Nanobody against an Immunity protein 35 domain-containing protein: CDR3 rounds

The surface covered by this binder is a small patch of an Immunity protein 35 domain-containing protein from Bacteroidota. It combines a loop that offers backbone, greasy and charged groups with neighbouring helix faces that carry several acidic side chains. The binder is a nanobody, a single antibody domain, and it reaches the patch mostly with CDR3, its longest variable loop. The structures are models, and every verdict on binding is a prediction that rests on how the modelled interface scores, not on a measurement.

Target sequence: MINIEQAKELVEGELKELEKRATRRLKIMESETIEFKFGWIFFYQSEEFVVTGNEDKMVGGNAPIIVDKFNSTVHITGTRRNEDFYLEKYCELRDNIDKFNEAIG

Starting nanobody: QVQLVESGGGLVQAGGSLRLSCGASGTTSTFDEMGWYRQASGKQRELVASITVDGGINYADSVKGRFTISRDNAKNTVYLQMNSLKPEDTAVYYCKAALDYLGMGLIYWGQGTQVTVSS

A model of the two together, with the target as the first chain:
């Protein structure tokens, strides 16, 4: 089982991959992190928005990221539904990740 | 916004007692589980005691017989009575509460309260 600092490292790795295609640095919105029975869902935005609050610097397509603390897996969600939907579907379909990905798709 | 606020920490001589309290605000729901964790400098956060809404209790072996957990469901408050304190009990004590919302098992943490036990 991993702790939140280890989970944040996994998310930061995902963000670095996304930054290779983006024109902006990305940063976890730590105050928005939600913990649930299987781990966390992380939210992120452009670093400039996170640091300064400048709404003009916000990026789209910033799907929240679920990290499972028991199996150390990382799951990118979507932007069309709220986090309750993604968390509920993850809890329901955790043991069948292909079905989870299909349900949020 | 759910918030957990701990109180009752401080400095105490070995063999002494402290009573920690943790109150919740920002919700009318009764938590399914509340508890206390602690983190000593340089160590991982560890369970101290937990109590379910139905009264199920679990203690860490290192505190059994010295610490007593209780809760007031009407006030959404959990307590930790700590007796026969030892220097090894020195840590930041964190309140934890869990709420089963839509099957998600949401988890909330307080900011912590320092307990220091001098020899």
């Amino acid at each position: 089982m991993i702790n939140i600092e280890q989970a944040k490292e996994l998310v930061e790795g995902e963000l670095k991959e996304l930054e290779k295609r983006a024109t902006r640095r990305l940063k976890i919105m730590e105050s928005e992190t939600i913990e649930f029975k299987f781990g966390w869902i992380f939210f992120y935005q452009s670093e400039e928005f996170v640091v300064t609050g400048n709404e003009d610097k916000m990026v789209g397509g910033n799907a929240p990221i679920i990290v499972d603390k028991f199996n150390s897996t990382v799951h990118i969600t979507g932007t069309r539904r709220n986090e309750d939907f993604y968390l509920e579907k993850y809890c329901e379909l955790r043991d069948n990740i292909d079905k989870f990905n299909e349900a949020i798709g | 916004q759910v918030q957990l606020v701990e109180s009752g920490g401080g400095l105490v001589q070995a063999g002494g007692s402290l009573r920690l309290s943790c109150g919740a605000s920002g919700t009318t729901s009764t938590f399914d589980e509340m508890g206390w964790y602690r983190q000593a400098s340089g160590k991982q956060r560890e369970l101290v005691a937990s109590i379910t809404v139905d009264g199920g209790i679990n203690y860490a072996d290192s505190v059994k017989g010295r610490f007593t957990i209780s809760r007031d469901n009407a006030k959404n408050t959990v307590y930790l009575q700590m007796n026969s304190l030892k220097p090894e009990d020195t840590a930041v004590y964190y309140c934890k509460a869990a709420l089963d919302y839509l099957g998600m098992g949401l988890i909330y943490w307080g900011q912590g309260t320092q307990v220091t036990v001098s020899s």

Numbering simply counts along each chain shown. On the target, the loop is Thr33 to Lys37, and the helices contribute Glu30, Ser31, Glu32, Asp84, Leu87, Glu88 and Cys91. In the starting design, the binder's Gly103, Met104 and Gly105 hydrogen-bond through their backbones to the target's Lys37, and Ile107 does the same to Glu35. Met104 also lies against Asp84 and Leu87, Ile107 against Glu35 and Phe36, and the framework residue Trp109 hydrogen-bonds to Glu35. Each round below mutates the current lead.

Round 1. The mutations are Y101H/G103Q. Tyr101 only grazes the target's Asp84, while Gly103 gives a backbone hydrogen bond to Lys37. The double mutant ranks worse, and the starting design remains the current lead. The model no longer settles on a clear binding pose, so there are no new contacts to read. One possible reason is that glutamine adds bulk where glycine had none, but the two mutations are not separated.

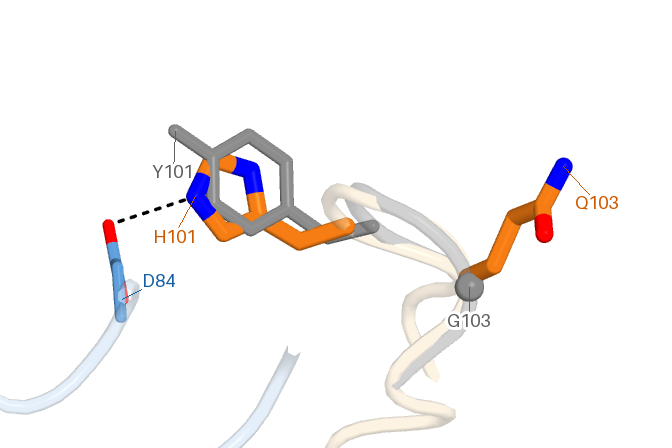
Close-up of Y101H/G103Q beside the target's Asp84, with old side chains in gray, new ones in orange and the target in blue. Throughout, dashed lines are the polar contacts of just the one model drawn; a bond that most other predictions lack is treated as absent in the text.

Round 2. L102E/M104I changes two neighbours of the acidic helix. Leu102 has only slight contact with the target's Glu88; Met104 sits on Asp84 and Leu87 and bonds to Lys37 through its backbone. Predicted binding is essentially unchanged, so the lead stays. Ile104 now touches Phe36, Asp84, Leu87 and Glu88, but Glu102 brings a negative charge close to Glu88, also negative. A gain and a cost may be offsetting each other here.

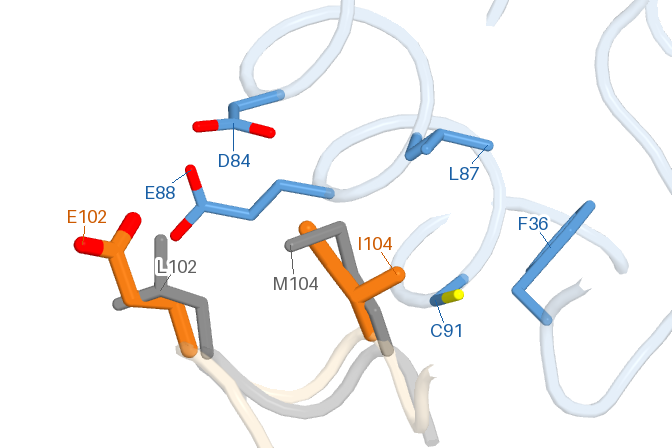
Close-up of L102E/M104I with the target's Phe36, Asp84, Leu87, Glu88 and Cys91.

Round 3. L102W/I107N puts a large aromatic ring at a position that hardly meets Glu88, and a polar side chain in place of Ile107, which packs against the target's Glu35 and Phe36 and holds Glu35 by a backbone hydrogen bond. The modelled interface deteriorates sharply, and the lead is kept. No dependable pose emerges. Polar asparagine is probably a poor partner for Phe36, though the tryptophan may share the blame.

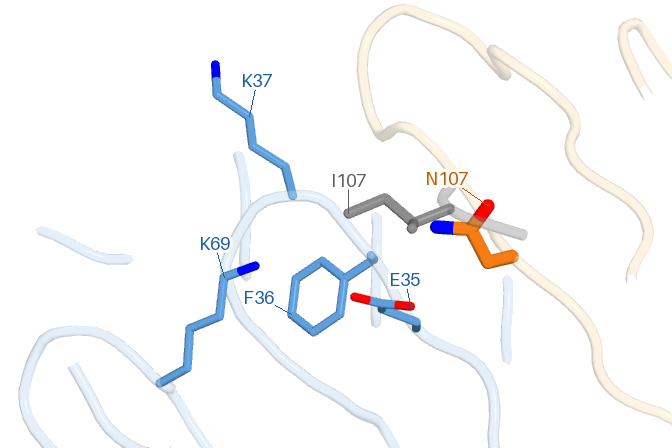
Close-up of I107N with the target's Glu35, Phe36, Lys37 and Lys69.

Round 4. M104I is now tried alone. Met104 rests on the target's Asp84 and Leu87 and shares a backbone hydrogen bond with Lys37. The mutant outperforms the lead in silico and replaces it. Ile104 keeps Asp84 and Leu87 and adds Phe36 and Glu88, although the bond to Lys37 is no longer seen. The wider greasy contact is the likely benefit. Set beside round 2, this suggests that Glu102 was the costly half of that pair.

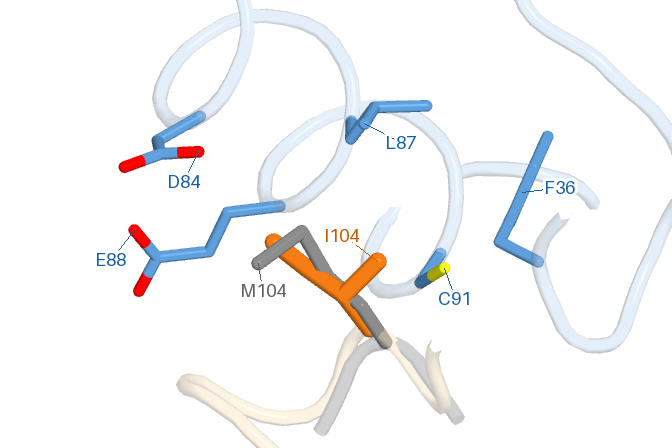
Close-up of M104I with the target's Phe36, Asp84, Leu87, Glu88 and Cys91.

Round 5. L106H replaces a leucine that lightly brushes the target's Ile34, Glu35 and Phe36. The mutation is predicted to be strongly harmful, and the lead with Ile104 stands. The model finds no pose it can trust. Leucine's contacts look modest, so they do not fully account for so large a drop; histidine's greater polarity beside Ile34 and Phe36 is a plausible part of it.

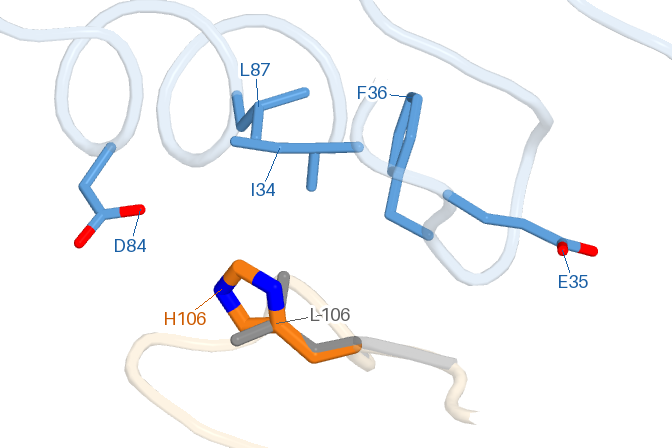
Close-up of L106H with the target's Ile34, Glu35, Phe36, Asp84 and Leu87.

Round 6. I104T/I107W alters both isoleucines of the loop. Ile104 covers the target's Phe36, Asp84, Leu87 and Glu88; Ile107 packs on Glu35 and Phe36 and bonds to Glu35 through its backbone. The pair ranks far worse, and the lead is retained. Its placement on the target is uncertain. Threonine is smaller and more polar than isoleucine, while tryptophan is much larger, so either could upset the fit.

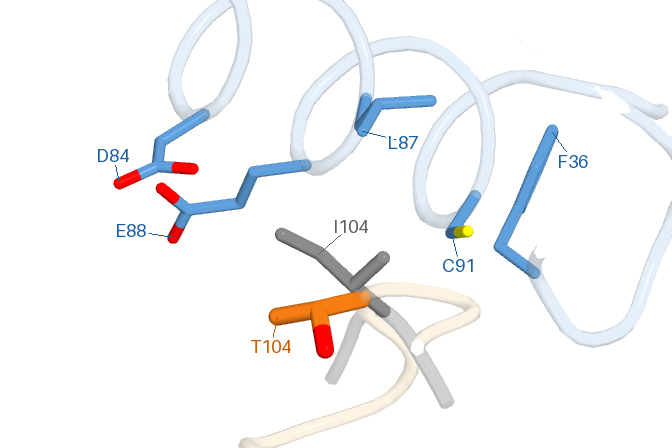
Close-up of I104T, laid onto the earlier design's pose, with the target's Phe36, Asp84, Leu87, Glu88 and Cys91.

Round 7. Y101K/L102K introduces two positive charges. Tyr101 makes little contact with the target's Asp84, and Leu102 leans on Glu88. Predicted binding is improved, and the double mutant becomes the current lead. Lys101 forms a salt bridge with Asp84, while Lys102 still lies against Glu88. Positive side chains plausibly suit this acidic helix, but the round does not show how much each lysine contributes.

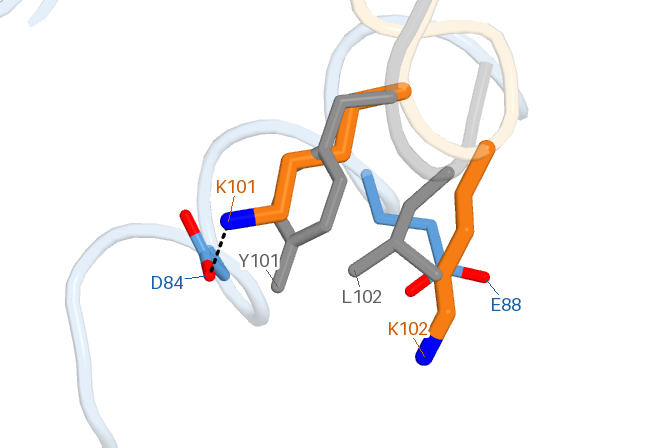
Close-up of Y101K/L102K with the target's Asp84 and Glu88.

Round 8. I107A trims the isoleucine that packs on the target's Glu35 and Phe36 and bonds to Glu35 through its backbone. The trimmed loop underperforms heavily in silico, so Ile107 stays in the lead. Ala107 keeps the backbone bond and some contact with Glu35 but loses Phe36. Elsewhere, Lys102 leaves Glu88 and Gly103 loses its bond to Lys37, while Gln1 gains contact with Glu32. The smaller side chain probably leaves the greasy contact underfilled.

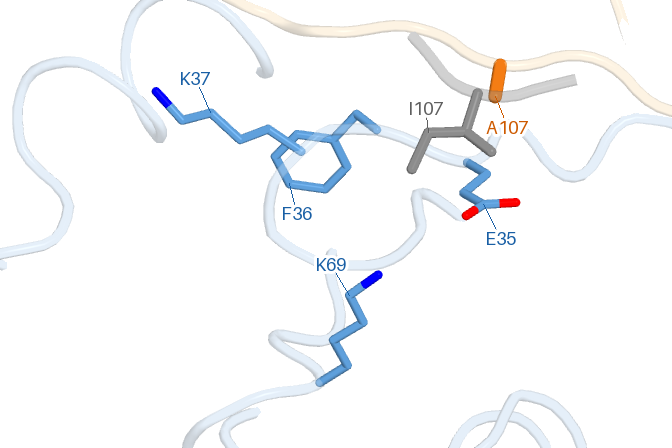
Close-up of I107A with the target's Glu35, Phe36, Lys37 and Lys69.

Round 9. G103V/G105H/L106V/I107T rewrites most of the loop's tip. The two glycines bond to the target's Lys37 through their backbones, Leu106 skims Ile34, Glu35 and Phe36, and Ile107 packs on Glu35 and Phe36. The modelled interface is far poorer, and nothing is carried forward. The pose is not reliable enough to interpret. Added bulk at both glycines may disturb the loop, but four simultaneous mutations cannot be told apart.

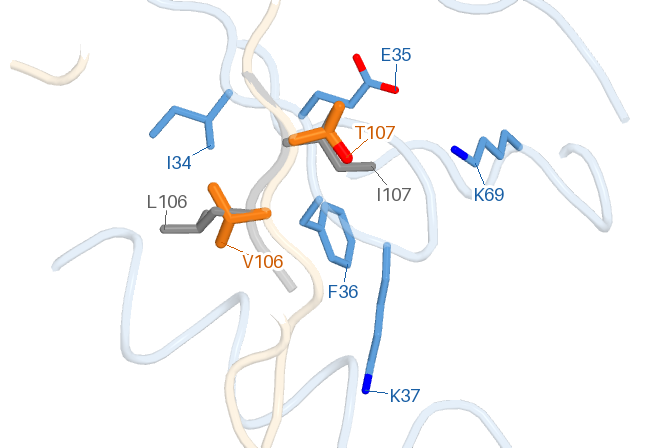
Close-up of L106V and I107T, laid onto the earlier design's pose, with the target's Ile34, Glu35, Phe36, Lys37 and Lys69.

Round 10. I107A/Y108W pairs the smaller residue at 107, where isoleucine meets the target's Glu35 and Phe36, with a larger aromatic one at 108, where tyrosine has no lasting contact. Predicted binding is greatly reduced, and the lead does not change. No firm pose results. Tryptophan's extra size evidently does not make up for the lost isoleucine in this setting.

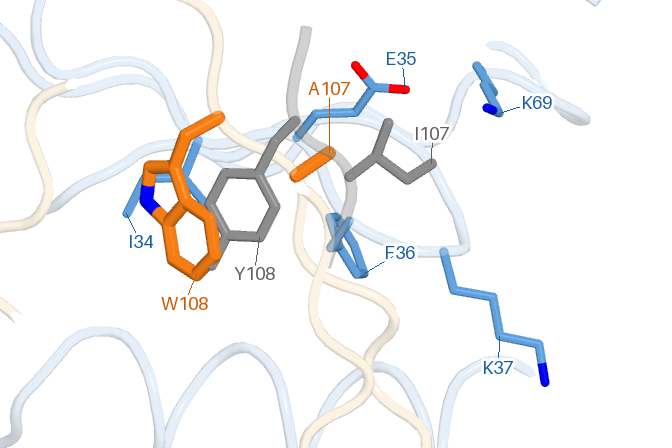
Close-up of I107A/Y108W with the target's Ile34, Glu35, Phe36, Lys37 and Lys69.

Round 11. I104M returns the starting residue to position 104, now beside the two lysines. In this lead, Ile104 packs on the target's Phe36, Leu87 and Glu88 and bonds to Lys37 through its backbone. The mutation is predicted to be very harmful, and isoleucine stays. Met104 keeps the bond, Leu87 and Glu88, and reaches Cys91, but gives up Phe36, which Ile107 also releases. Gly103 loses its bond to Lys37, while Lys102 gains a salt bridge with Glu88 and Gln1 a hydrogen bond to Glu32. This mixed balance does not clearly explain so large a drop.

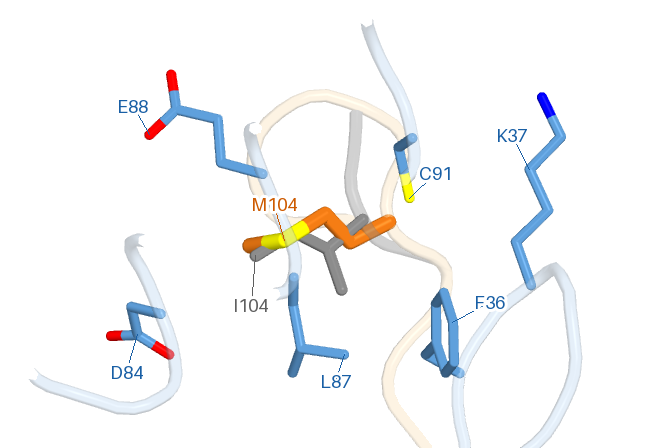
Close-up of I104M with the target's Phe36, Lys37, Asp84, Leu87, Glu88 and Cys91.

Round 12. K101R/K102Y/L106W/I107A touches the salt bridge to the target's Asp84, the lysine lying on Glu88, the leucine near Ile34, Glu35 and Phe36, and the isoleucine on Glu35 and Phe36. The quadruple mutant ranks far below the lead, which is kept. The loop has no well-defined placement. I107A was already costly alone in round 8, so it may weigh heavily here; the other three cannot be judged.

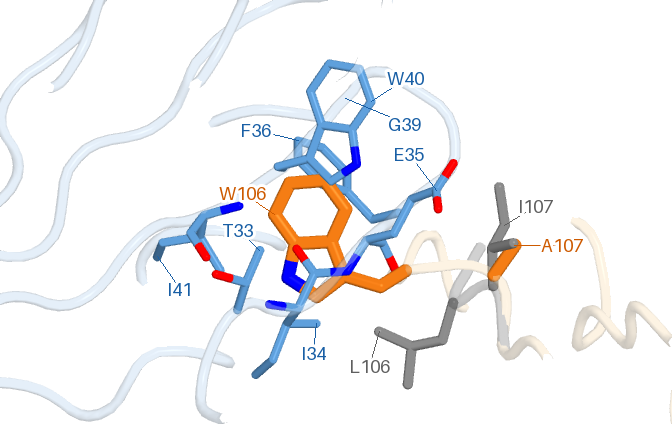
Close-up of L106W/I107A, laid onto the earlier design's pose, with the target's Thr33, Ile34, Glu35, Phe36, Gly39, Trp40 and Ile41.

Round 13. K101R swaps one positive side chain for another at the salt bridge with the target's Asp84. The change is predicted to be harmless, with no real gain, so Lys101 remains in the lead. Arg101 makes the same salt bridge. Positive charge, rather than lysine in particular, seems to be what matters here.

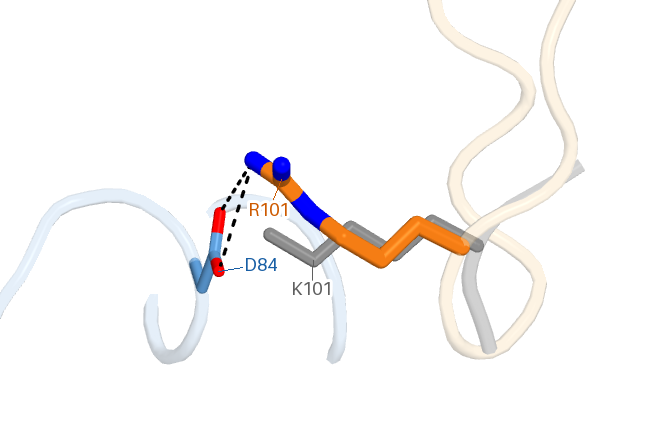
Close-up of K101R with the target's Asp84.

Round 14. G105K/I107A places a long charged side chain at a glycine whose backbone bonds to the target's Lys37, and again shortens the residue that packs on Glu35 and Phe36. In silico it falls well short of the lead, which stands. No pose is convincing. Lysine would bring positive charge near Lys37, an unfavourable match, but I107A alone has already proved costly, so the share due to Lys105 is unknown.

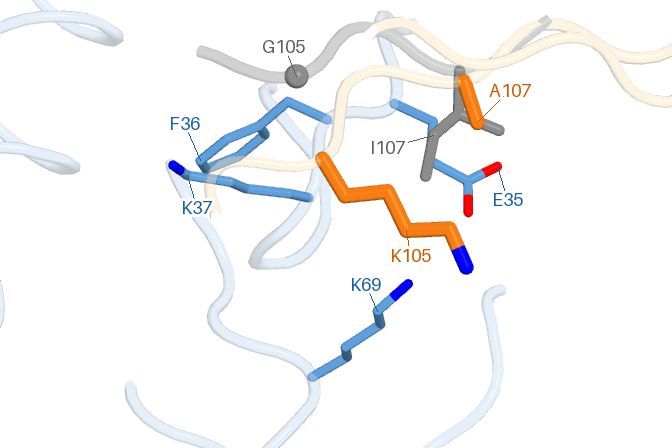
Close-up of G105K/I107A, laid onto the earlier design's pose, with the target's Glu35, Phe36, Lys37 and Lys69.

Round 15. G105P/L106E puts a rigid residue where Gly105 bonds to the target's Lys37, and a negative one where Leu106 grazes Ile34, Glu35 and Phe36. The modelled interface worsens dramatically, leaving the lead in place. The binding mode is lost to view. Proline has no backbone NH to offer a hydrogen bond, and Glu106 would sit near the like-charged Glu35; either may contribute.

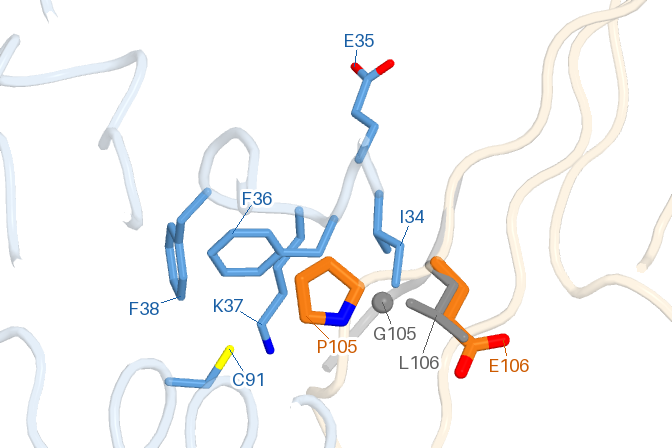
Close-up of G105P/L106E, laid onto the earlier design's pose, with the target's Ile34, Glu35, Phe36, Lys37, Phe38 and Cys91.

Round 16. G105S/I107N makes a small addition at the glycine bonded to the target's Lys37 and a polar swap at the isoleucine on Glu35 and Phe36. Predicted binding drops steeply, and both original residues are kept. Again the model commits to no pose. Asparagine's polarity against Phe36 is a reasonable suspect, as in round 3, but serine is not tested separately.

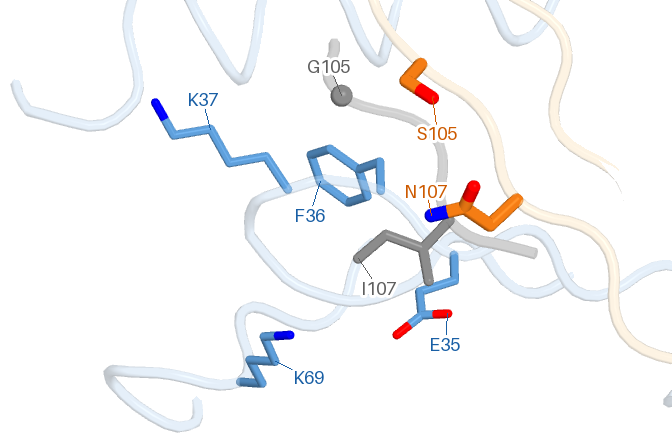
Close-up of G105S/I107N with the target's Glu35, Phe36, Lys37 and Lys69.

Round 17. G105Y is a single mutation at the glycine that shares a backbone hydrogen bond with the target's Lys37. It ranks far worse, and Gly105 stays in the lead. The complex is not placed with any certainty. Since nothing else changes, the result points to position 105 itself: a large aromatic side chain probably does not fit there.

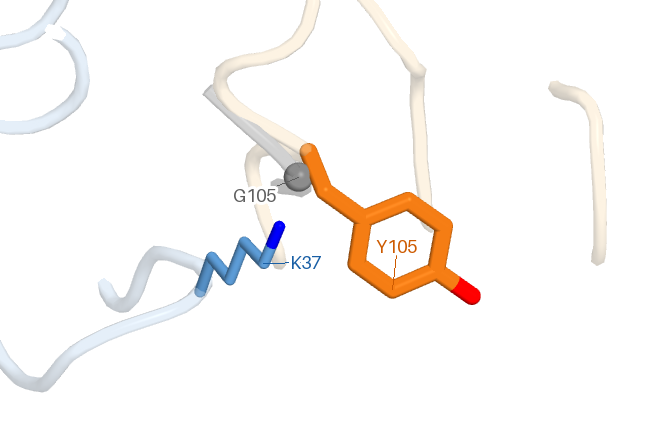
Close-up of G105Y with the target's Lys37.

Round 18. G103K/I104Y/G105D/L106N replaces four neighbours. Gly103, Ile104 and Gly105 all bond to the target's Lys37 through their backbones; Ile104 also covers Phe36, Leu87 and Glu88, and Leu106 brushes Ile34, Glu35 and Phe36. The combination is predicted to be severely harmful, so the lead is unchanged. No stable arrangement appears. Exchanging leucine for polar asparagine may cost greasy contact, but no single mutation can be singled out.

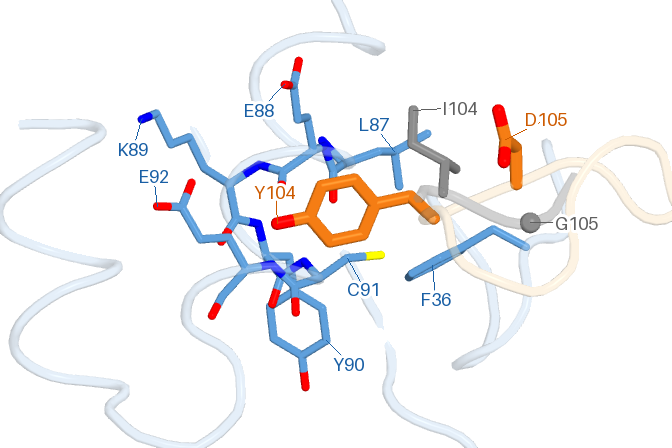
Close-up of I104Y/G105D, laid onto the earlier design's pose, with the target's Phe36, Leu87, Glu88, Lys89, Tyr90, Cys91 and Glu92.

Round 19. I104M/G105D/I107A/Y108W changes the packing on the target's Phe36, Leu87 and Glu88, the glycine bonded to Lys37, the isoleucine on Glu35 and Phe36, and a tyrosine without steady contact. The quadruple mutant ranks better and becomes the current lead. Met104 bonds to Lys37 and packs on Leu87, Glu88 and Cys91; Asp105 lies against Lys37; Ala107 keeps its backbone bond to Glu35; and Trp108 covers Ile34. Lys102 gains a salt bridge with Glu88 and Gln3 a hydrogen bond to Glu32, while Gly103 loses its bond to Lys37. Opposite charges at Asp105 and Lys37 may help, but the credit belongs to the set: I104M alone, I107A alone and I107A/Y108W all ranked far worse.

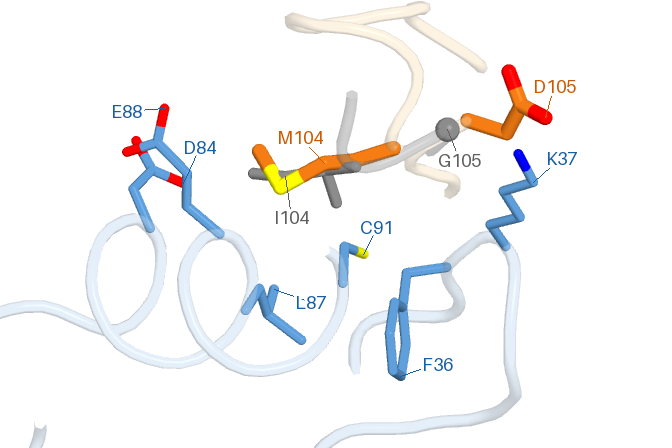
Close-up of I104M/G105D with the target's Phe36, Lys37, Asp84, Leu87, Glu88 and Cys91.

The round 19 design is the best overall, and its modelled interface ranks far better than that of the starting design. It differs from the start by Y101K/L102K/G105D/I107A/Y108W, with methionine back at 104.

Final nanobody: QVQLVESGGGLVQAGGSLRLSCGASGTTSTFDEMGWYRQASGKQRELVASITVDGGINYADSVKGRFTISRDNAKNTVYLQMNSLKPEDTAVYYCKAALDKKGMDLAWWGQGTQVTVSS

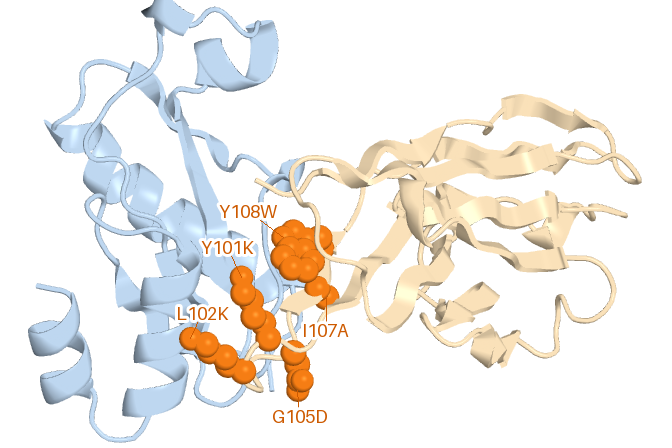
The whole final complex, with the target in pale blue, the binder in pale orange and the side chains that differ from the start as orange spheres.

What this target wants from a binder

The predictions favor a CDR3 that matches charge on the helices and keeps close, mostly greasy contact with the loop. At 101, a positive side chain suits Asp84, and lysine and arginine do equally well. At 102, lysine suits Glu88, while glutamate appears to be a burden. At 104, a medium-sized greasy residue is favored, but whether isoleucine or methionine is better depends on its neighbours.

Position 105 should stay small unless its surroundings change with it. Tyrosine alone is strongly disfavored; aspartate appears in the best design, facing Lys37, but also in a set that ranked far worse. Leucine is the safest choice at 106, where histidine alone is very costly. At 107, isoleucine is favored in the earlier loop, and alanine is accepted only together with the other round 19 mutations, among them Trp108, which covers Ile34. The backbone bond from 107 to Glu35 is present in both loops. Gly103 was replaced only in combinations that ranked worse, so keeping it is prudent rather than proven. The framework's Trp109, bonded to Glu35, is also worth keeping, though no round tests it.

The things to avoid are negative charge beside Glu88, polar replacements near Phe36, and bulk at 105. The broader lesson is that these positions depend on one another: a mutation that is harmful alone can belong to a helpful set, so a new loop is best judged as a whole.